# Reading a minibinder's interface with an HNH endonuclease

The surface this binder covers, on an HNH endonuclease from Blautia, is a patch of loops and helix where greasy and aromatic side chains lie among polar ones. The binder is a helical protein of 70 residues.

Target sequence: MIYNNTRRDERAAEFYVSKEWRAMRERIIEVYDNVDIYALYVEHELLTCNPVHHIVELEDDWEQRLNPFNLIPLNHKTHNTITALYKQSNASMRATQKQLRSLIEYHFREAGGYKKVLCDSFLVAPPLLFGENSPREFQ

Starting binder: MSENERQMAEAKERMKKLKGKVDPKLLAFAKKIHNKIVDAHNKGTASAEEIKKGNDFLAYVLDSLEKQVQ

Modelled complex:
């Protein structure tokens, strides 16, 4: 138990200073235009991102550590909110993870990732951009 | 000049007034949105309703950004 936790801590520390992580982190921040999309779509607040959050955390699934769809750049304020939600319960964590994945899909399909879709859907204020549904309720 | 074109021009002016007053990364995000709206309008690849939706979203982004003026 204790030995396994120490080994996970060492592996995570090595990963966060790795060349692969630093390169992926920079790419993710660039692709999101330095914007925290949780703050933008959920909180109606425009914040720059700083940490890149793993939606499924390293200790829960190591193989997802470099998956770009498992990564979302957040402001430290948002990261604290997300971390607190993860800690409330496993159900809260899974609901939050689902919400984060839905925000990524919305951002790239509707708001940022597809030229044609961006023009068609991104062109509405956040309440109006989501039509009848919030970002939490993507179709 | 249509209302959509007026909104596009207004957004451009709002962004000019924000230059140097807000985080340049956030202003760049707003400029990217504006450029996509203008491009879609000029190419005719979006309807007037779609352009209006984009102008409304850009206004929301600029409202948020203007609240952060320091």
């Amino acid at each position: 138990m204790i030995y396994n936790n120490t080994r996970r801590d060492e592996r995570a520390a090595e990963f966060y200073v790795s060349k692969e992580w630093r390169a992926m982190r920079e790419r993710i921040i660039e692709v999101y235009d330095n914007v925290d999309i949780y703050a933008l779509y959920v909180e109606h607040e425009l914040l720059t991102c700083n940490p890149v959050h793993h939606i499924v955390e390293l200790e829960d699934d190591w193989e997802q550590r470099l998956n770009p769809f498992n990564l979302i750049p957040l402001n430290h304020k948002t990261h604290n909110t997300i971390t607190a939600l993860y800690k409330q319960s496993n159900a809260s964590m899974r609901a939050t993870q689902k919400q984060l994945r839905s925000l990524i899909e919305y951002h790239f399909r509707e708001a940022g990732g597809y030229k044609k879709v961006l023009c068609d859907s991104f062109l509405v204020a956040p309440p109006l951009l989501f039509g009848e549904n919030s970002p939490r309720e993507f179709q | 000049m249509s209302e959509n074109e007026r909104q596009m021009a207004e957004a451009k002016e709002r962004m000019k007034k924000l230059k140097g007053k807000v985080d340049p990364k956030l202003l760049a995000f707003a400029k990217k949105i504006h450029n996509k709206i203008v491009d879609a309008h000029n190419k005719g690849t979006a309807s007037a309703e779609e352009i209006k939706k984009g102008n409304d979203f850009l206004a929301y982004v600029l409202d948020s950004l203007e609240k952060q003026v320091q």

Nothing here has been made or assayed, so every structure and binding outcome is a prediction.

At the start, the binder's helix 2 lays F29 against target D33, V35, L40 and L46, while its helix 3 meets target L40, Y41, H44 and L46. Each trial mutates the parent, the best binder so far, and is judged against it.

## 1. K25Q+K32Y+L65N

Binder K25 rests on target N34, K32 forms a salt bridge with target D33, and L65 lies against target L46. Is K25Q+K32Y+L65N predicted to lose or gain affinity?

It loses a great deal, and no reliable pose emerges. Giving up both a charge pair and a hydrophobic contact may be too much, though no single mutation can be blamed.

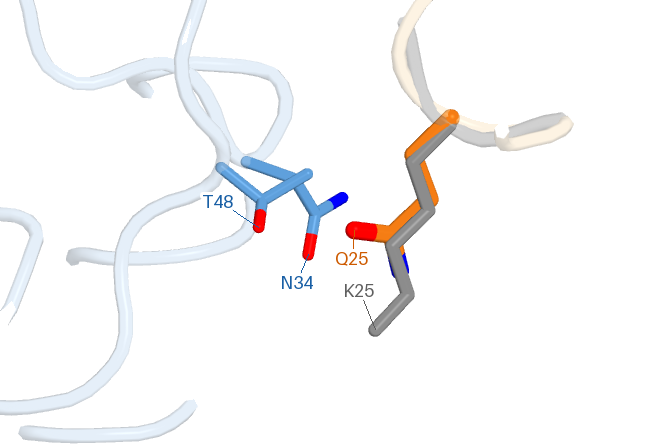
K25Q laid onto the parent's pose near target N34 and T48, with the old side chain gray, the new one orange and target residues blue. The close-ups each come from a single predicted structure, whose polar contacts are dashed; only those that persist from model to model count as bonds in the text.

## 2. F57H

Binder F57, in helix 3, sits against target Y41 and V124. Is F57H a weaker or stronger partner?

Apparently neither, as modelled. The pose shifts: histidine keeps Y41 but not V124, and binder F29 picks up target H107. A smaller, more polar ring seems an adequate neighbour for Y41.

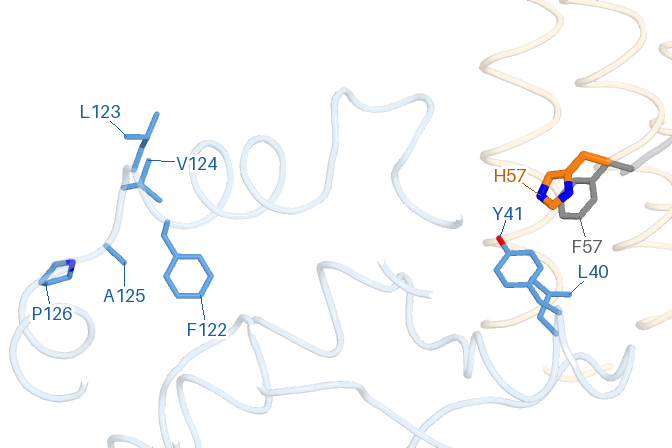
F57H with target residues including L40, Y41 and V124.

## 3. K32H

Binder K32 pairs with target D33. Does K32H hold on more tightly?

Seemingly not; its predicted grip loosens, and its placement becomes uncertain. Histidine is shorter than lysine and mostly uncharged at neutral pH, so it probably cannot sustain the salt bridge.

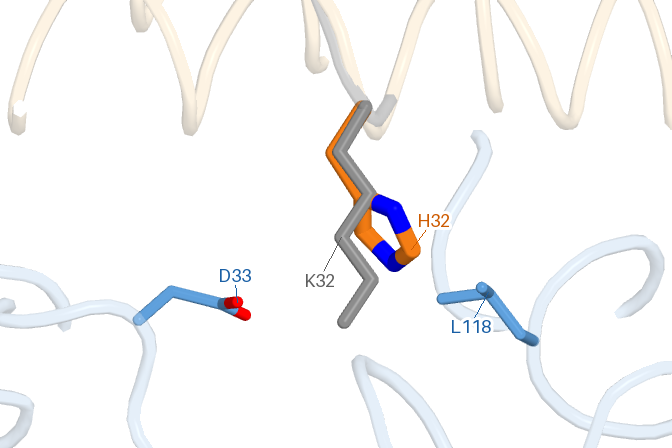
K32H laid onto the parent's pose near target D33 and L118.

## 4. E50Q

Binder E50, in helix 3, has no steady contact with the target. Is E50Q better, worse or equivalent?

Equivalent, by prediction. Glutamine makes no lasting contact either. As the pose shifts, binder F29 gains target H107 and binder K36 leaves target L118. The charge at 50 seems to matter little.

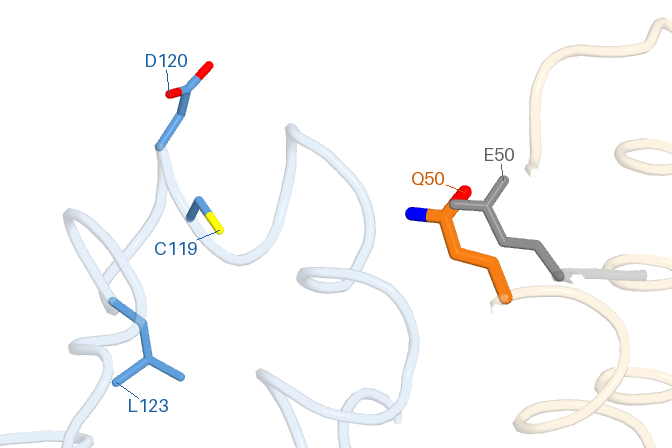
E50Q with target C119, D120 and L123.

## 5. D63E

Binder D63, also in helix 3, makes no lasting contact. Does D63E favour binding or disfavour it?

The prediction favours it, and this variant becomes the parent. In a shifted pose, E63 rests against target H44. Glutamate's extra methylene probably supplies the reach, and it also suits a helix better than aspartate does.

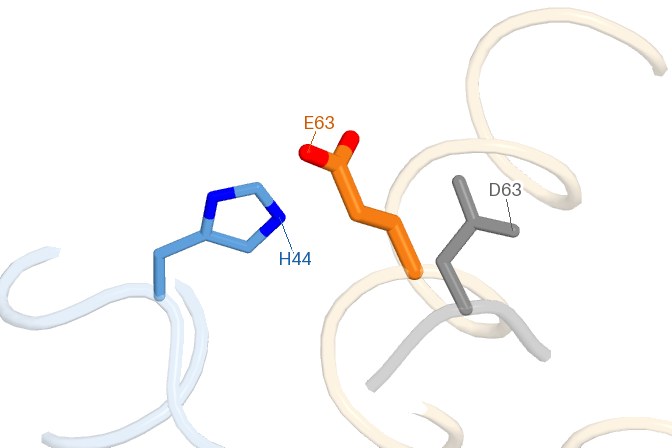
D63E beside target H44.

## 6. K53L+E63D+S64E

Binder K53 has no steady partner, E63 leans on target H44, and S64 both touches and hydrogen-bonds to that histidine. Does K53L+E63D+S64E help or hurt?

It hurts badly in the model, leaving no dependable pose. Returning to D63 undoes the previous gain, and glutamate may crowd the space at 64, but their effects cannot be separated from that of K53L.

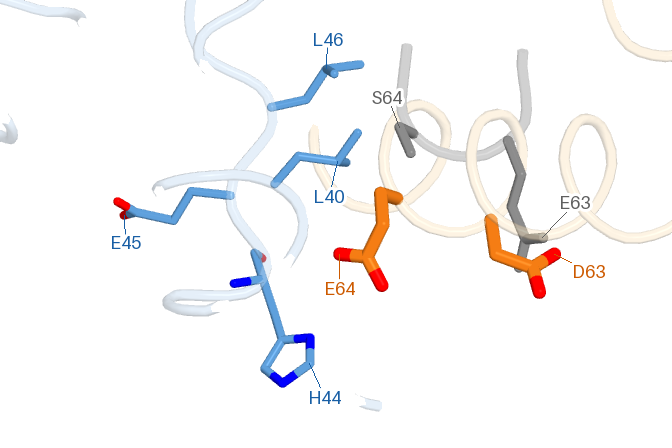
S64E and E63D with target L40, H44, E45 and L46.

## 7. K53Y+F57W+Y60N

Binder K53 lacks steady contacts and F57 touches target Y41. Binder Y60 lies against target L40 and H44, with backbone hydrogen bonds involving both. Would you expect K53Y+F57W+Y60N to lose or gain affinity?

The predicted loss is large. The pose moves and W57 touches L40 and Y41, but neither Y53 nor N60 finds a steady partner. Losing the tyrosine's ring and hydrogen bonds is a plausible cause, though it is not tested alone.

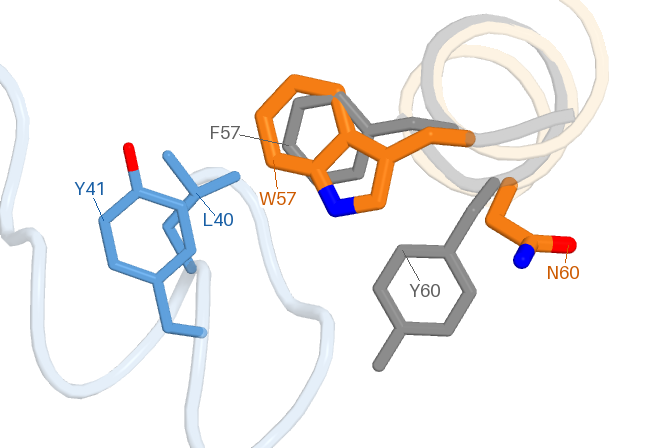
F57W and Y60N near target L40 and Y41, with the parent laid onto the new pose.

## 8. E63A

Binder E63 rests on target H44. Does E63A make a weaker or stronger partner?

Weaker, the model suggests. Alanine loses the contact with H44. Since alanine is an excellent helix former, helix preference alone is unlikely to explain glutamate's advantage.

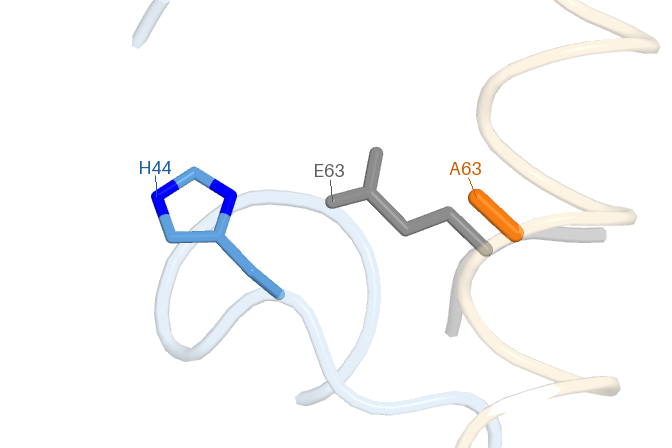
E63A beside target H44.

## 9. K67V

Binder K67, in helix 3, only grazes target H44. Does K67V cling more tightly?

Seemingly not; the computed grip loosens. Valine has no steady contact. So faint a touch hardly explains the loss, and valine's branched side chain, a poor fit for helices, may contribute.

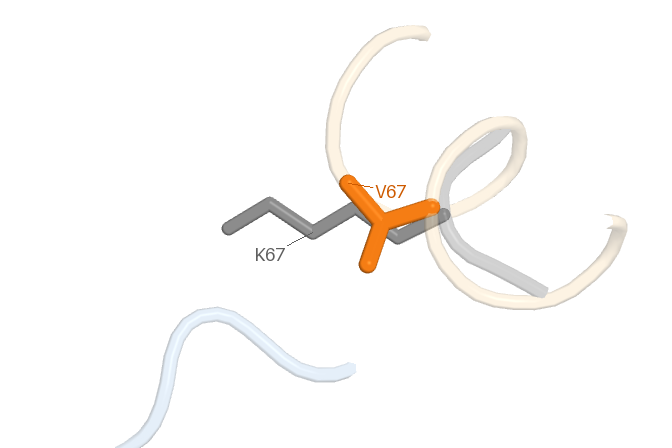
K67V, with the parent laid onto the new pose and no target residue near enough to draw.

## 10. E63R

Binder E63, the neighbour of target H44, now takes the opposite charge. Is E63R a better, worse or equivalent binder?

Worse, by prediction. Arginine is long, yet makes no steady contact. Taken with aspartate and alanine, this suggests that the site wants reach and negative charge together.

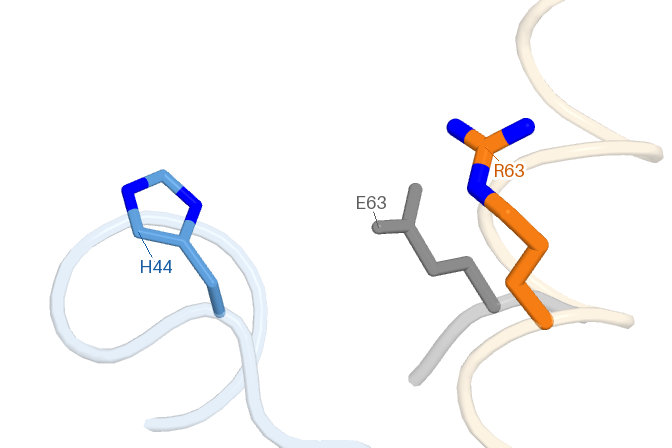
E63R beside target H44.

## 11. I33M

Binder I33, in helix 2, has no lasting target contact. Is binding favoured or disfavoured by I33M?

Strongly disfavoured, in the model. Methionine has no lasting contact either, so the interface offers no explanation. Perhaps isoleucine's shape helps hold the binder's own helices in place.

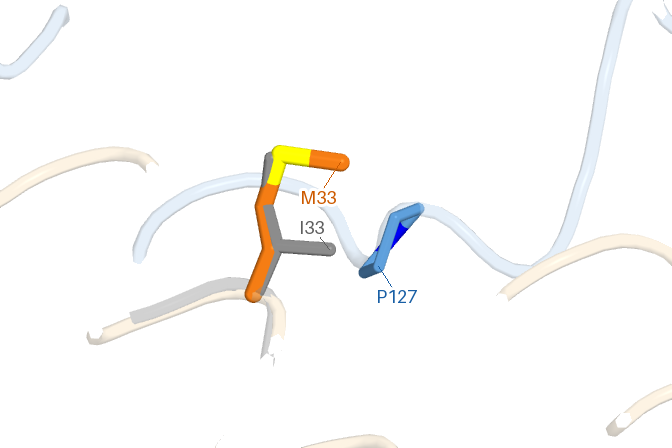
I33M near target P127, with the parent laid onto the new pose.

## 12. D23N+K36E+K53E

Binder D23, in a loop, brushes target T48, while K36 and K53 have no steady partners in this parent. Does D23N+K36E+K53E help or hurt?

It is predicted to hurt greatly, and no convincing pose is found. The old contacts are too sparse to explain this. All three mutations alter charge, which could affect the fold or the approach to the target.

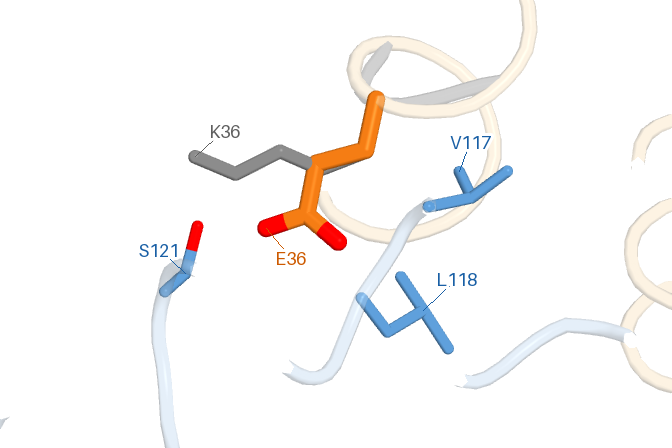
K36E laid onto the parent's pose near target V117, L118 and S121.

## 13. D23Q+T45V+S64Y

Binder D23 skims target T48, the loop residue T45 has no steady contact, and S64 hydrogen-bonds to target H44. Can you tell whether D23Q+T45V+S64Y loses or gains affinity?

It loses heavily in the prediction, with no trustworthy pose. Tyrosine may be too bulky for serine's place against H44, although the loop mutations could also be responsible.

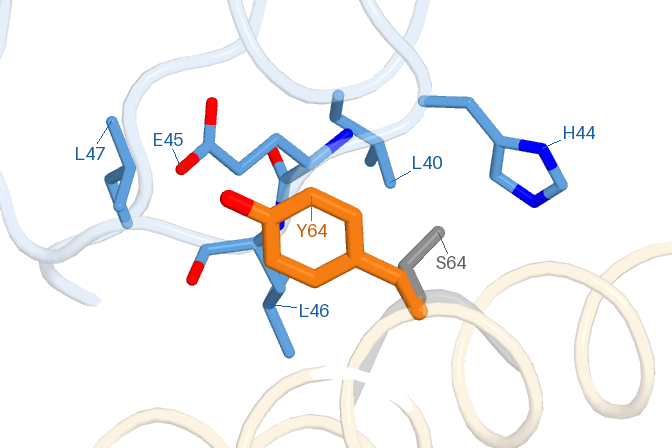
S64Y laid onto the parent's pose near target L40, H44, E45, L46 and L47.

## 14. K53I

Binder K53, in helix 3, has no settled contact. Is K53I a weaker or stronger partner?

Weaker, it appears from the model. Yet I53 touches target G113, binder K32 gains packing against target D33, and binder K36 forms a salt bridge with target D120. These gains do not explain the result, a reminder that added contacts need not improve a design.

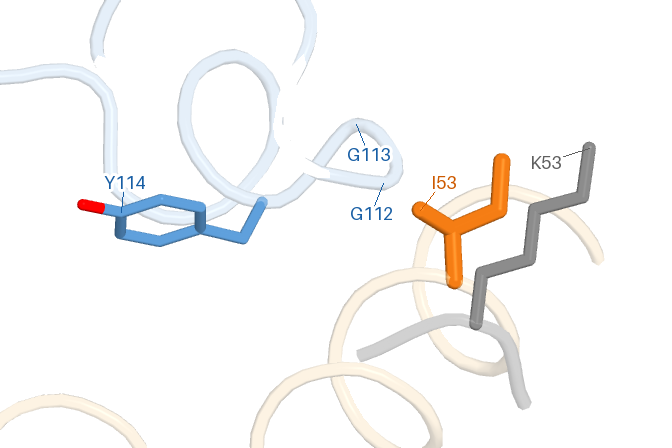
K53I with target G112, G113 and Y114.

## 15. N35D+K36E+F57Y

Binder N35 and K36, in helix 2, have no steady partners, and F57 lies against target Y41. Does N35D+K36E+F57Y hold the target more tightly?

Seemingly yes, by a wide predicted margin, and it becomes the parent. Y57 keeps the packing on Y41, adds a hydrogen bond to it and reaches target A111. E36 touches target Y114, while D35 has no steady contact. Tyrosine's hydroxyl is an appealing explanation, but the credit belongs to the set. K36E also appears in trial 12, so its presence alone does not decide the outcome.

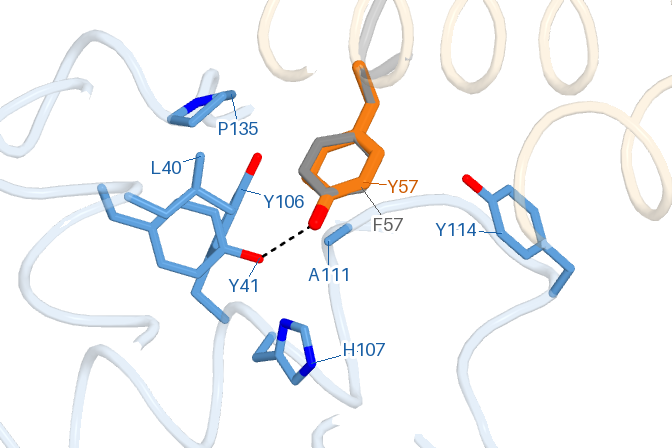
F57Y with target residues including Y41, A111 and Y114, the parent laid onto the new pose.

## 16. L26R+Y60W+E63Y

Binder L26 lies against target L46, L47 and T48. In this parent, binder Y60 keeps its ties to target L40 and H44, touches P135, R136 and Q139, and hydrogen-bonds to Q139. Binder E63 touches target H44 and forms a salt bridge with R136. Is L26R+Y60W+E63Y better, worse or equivalent?

Far worse, as computed, with no reliable pose. Putting a charge against leucines, enlarging a closely surrounded ring and removing a salt bridge could each do harm.

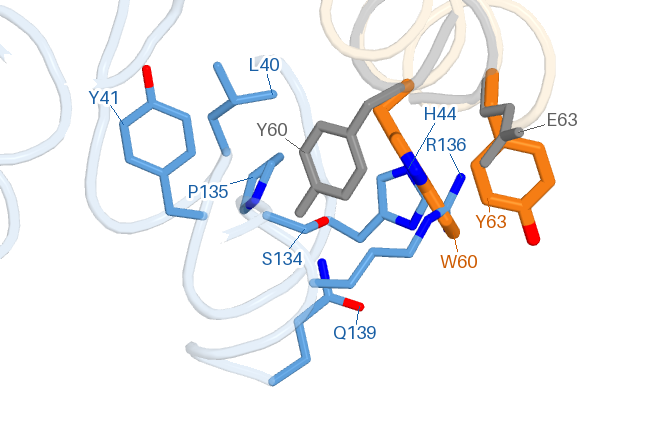
Y60W and E63Y laid onto the parent's pose near target residues including L40, H44, R136 and Q139.

## 17. S64A

Binder S64 hydrogen-bonds to target H44 and lies against H44 and E45. Does S64A favour binding or disfavour it?

It favours predicted binding and is kept. A64 still touches both residues, though the hydrogen bond is gone and binder E36 leaves target Y114. Alanine probably fits the small space while steadying the helix, outweighing the lost bond.

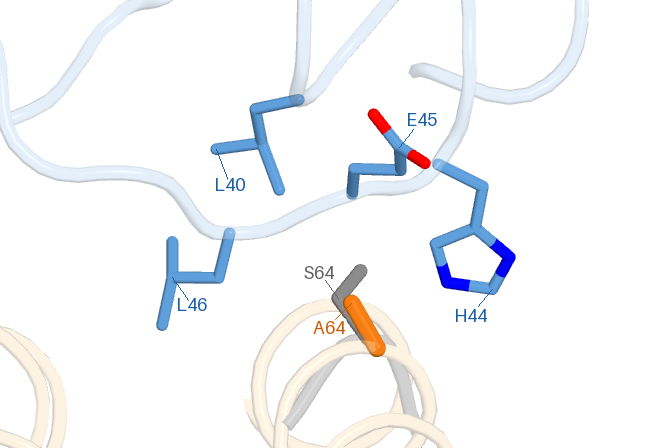
S64A with target L40, H44, E45 and L46.

## What this target wants

The best design carries N35D+K36E+F57Y+D63E+S64A. It is predicted to bind far better than the starting binder, with a confidently modelled interface.

Final binder: MSENERQMAEAKERMKKLKGKVDPKLLAFAKKIHDEIVDAHNKGTASAEEIKKGNDYLAYVLEALEKQVQ

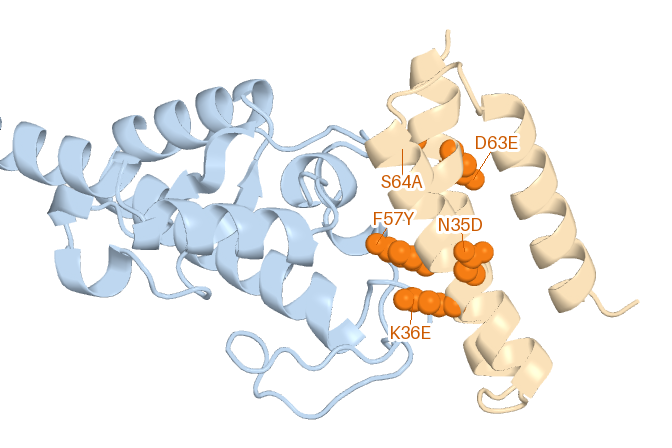
The final complex, with the target pale blue, the binder pale orange and side chains that differ from the start as orange spheres.

The predictions favour a hydrophobic centre, with binder L26, F29, V61 and L65 covering the patch around target L40 and L46, and Y60 spanning target L40, H44 and the stretch from P135 to Q139. These roles rest mainly on modelled contacts, since none of these positions is mutated alone. At binder 57, an aromatic ring suits target Y41, and the best design uses tyrosine, which also hydrogen-bonds to it. That tyrosine arrives with D35 and E36, whose contributions remain unresolved.

Around this centre, the predictions favour lysine at binder 32 for target D33, glutamate at 63 for target H44 and R136, and a small alanine at 64 against target H44 and E45.

They argue against histidine at 32, against aspartate, alanine or arginine at 63 and, less directly, against large residues at 64 or replacing Y60. Positions with little or no contact also deserve care: I33M, K53I and K67V each weaken predicted binding on their own.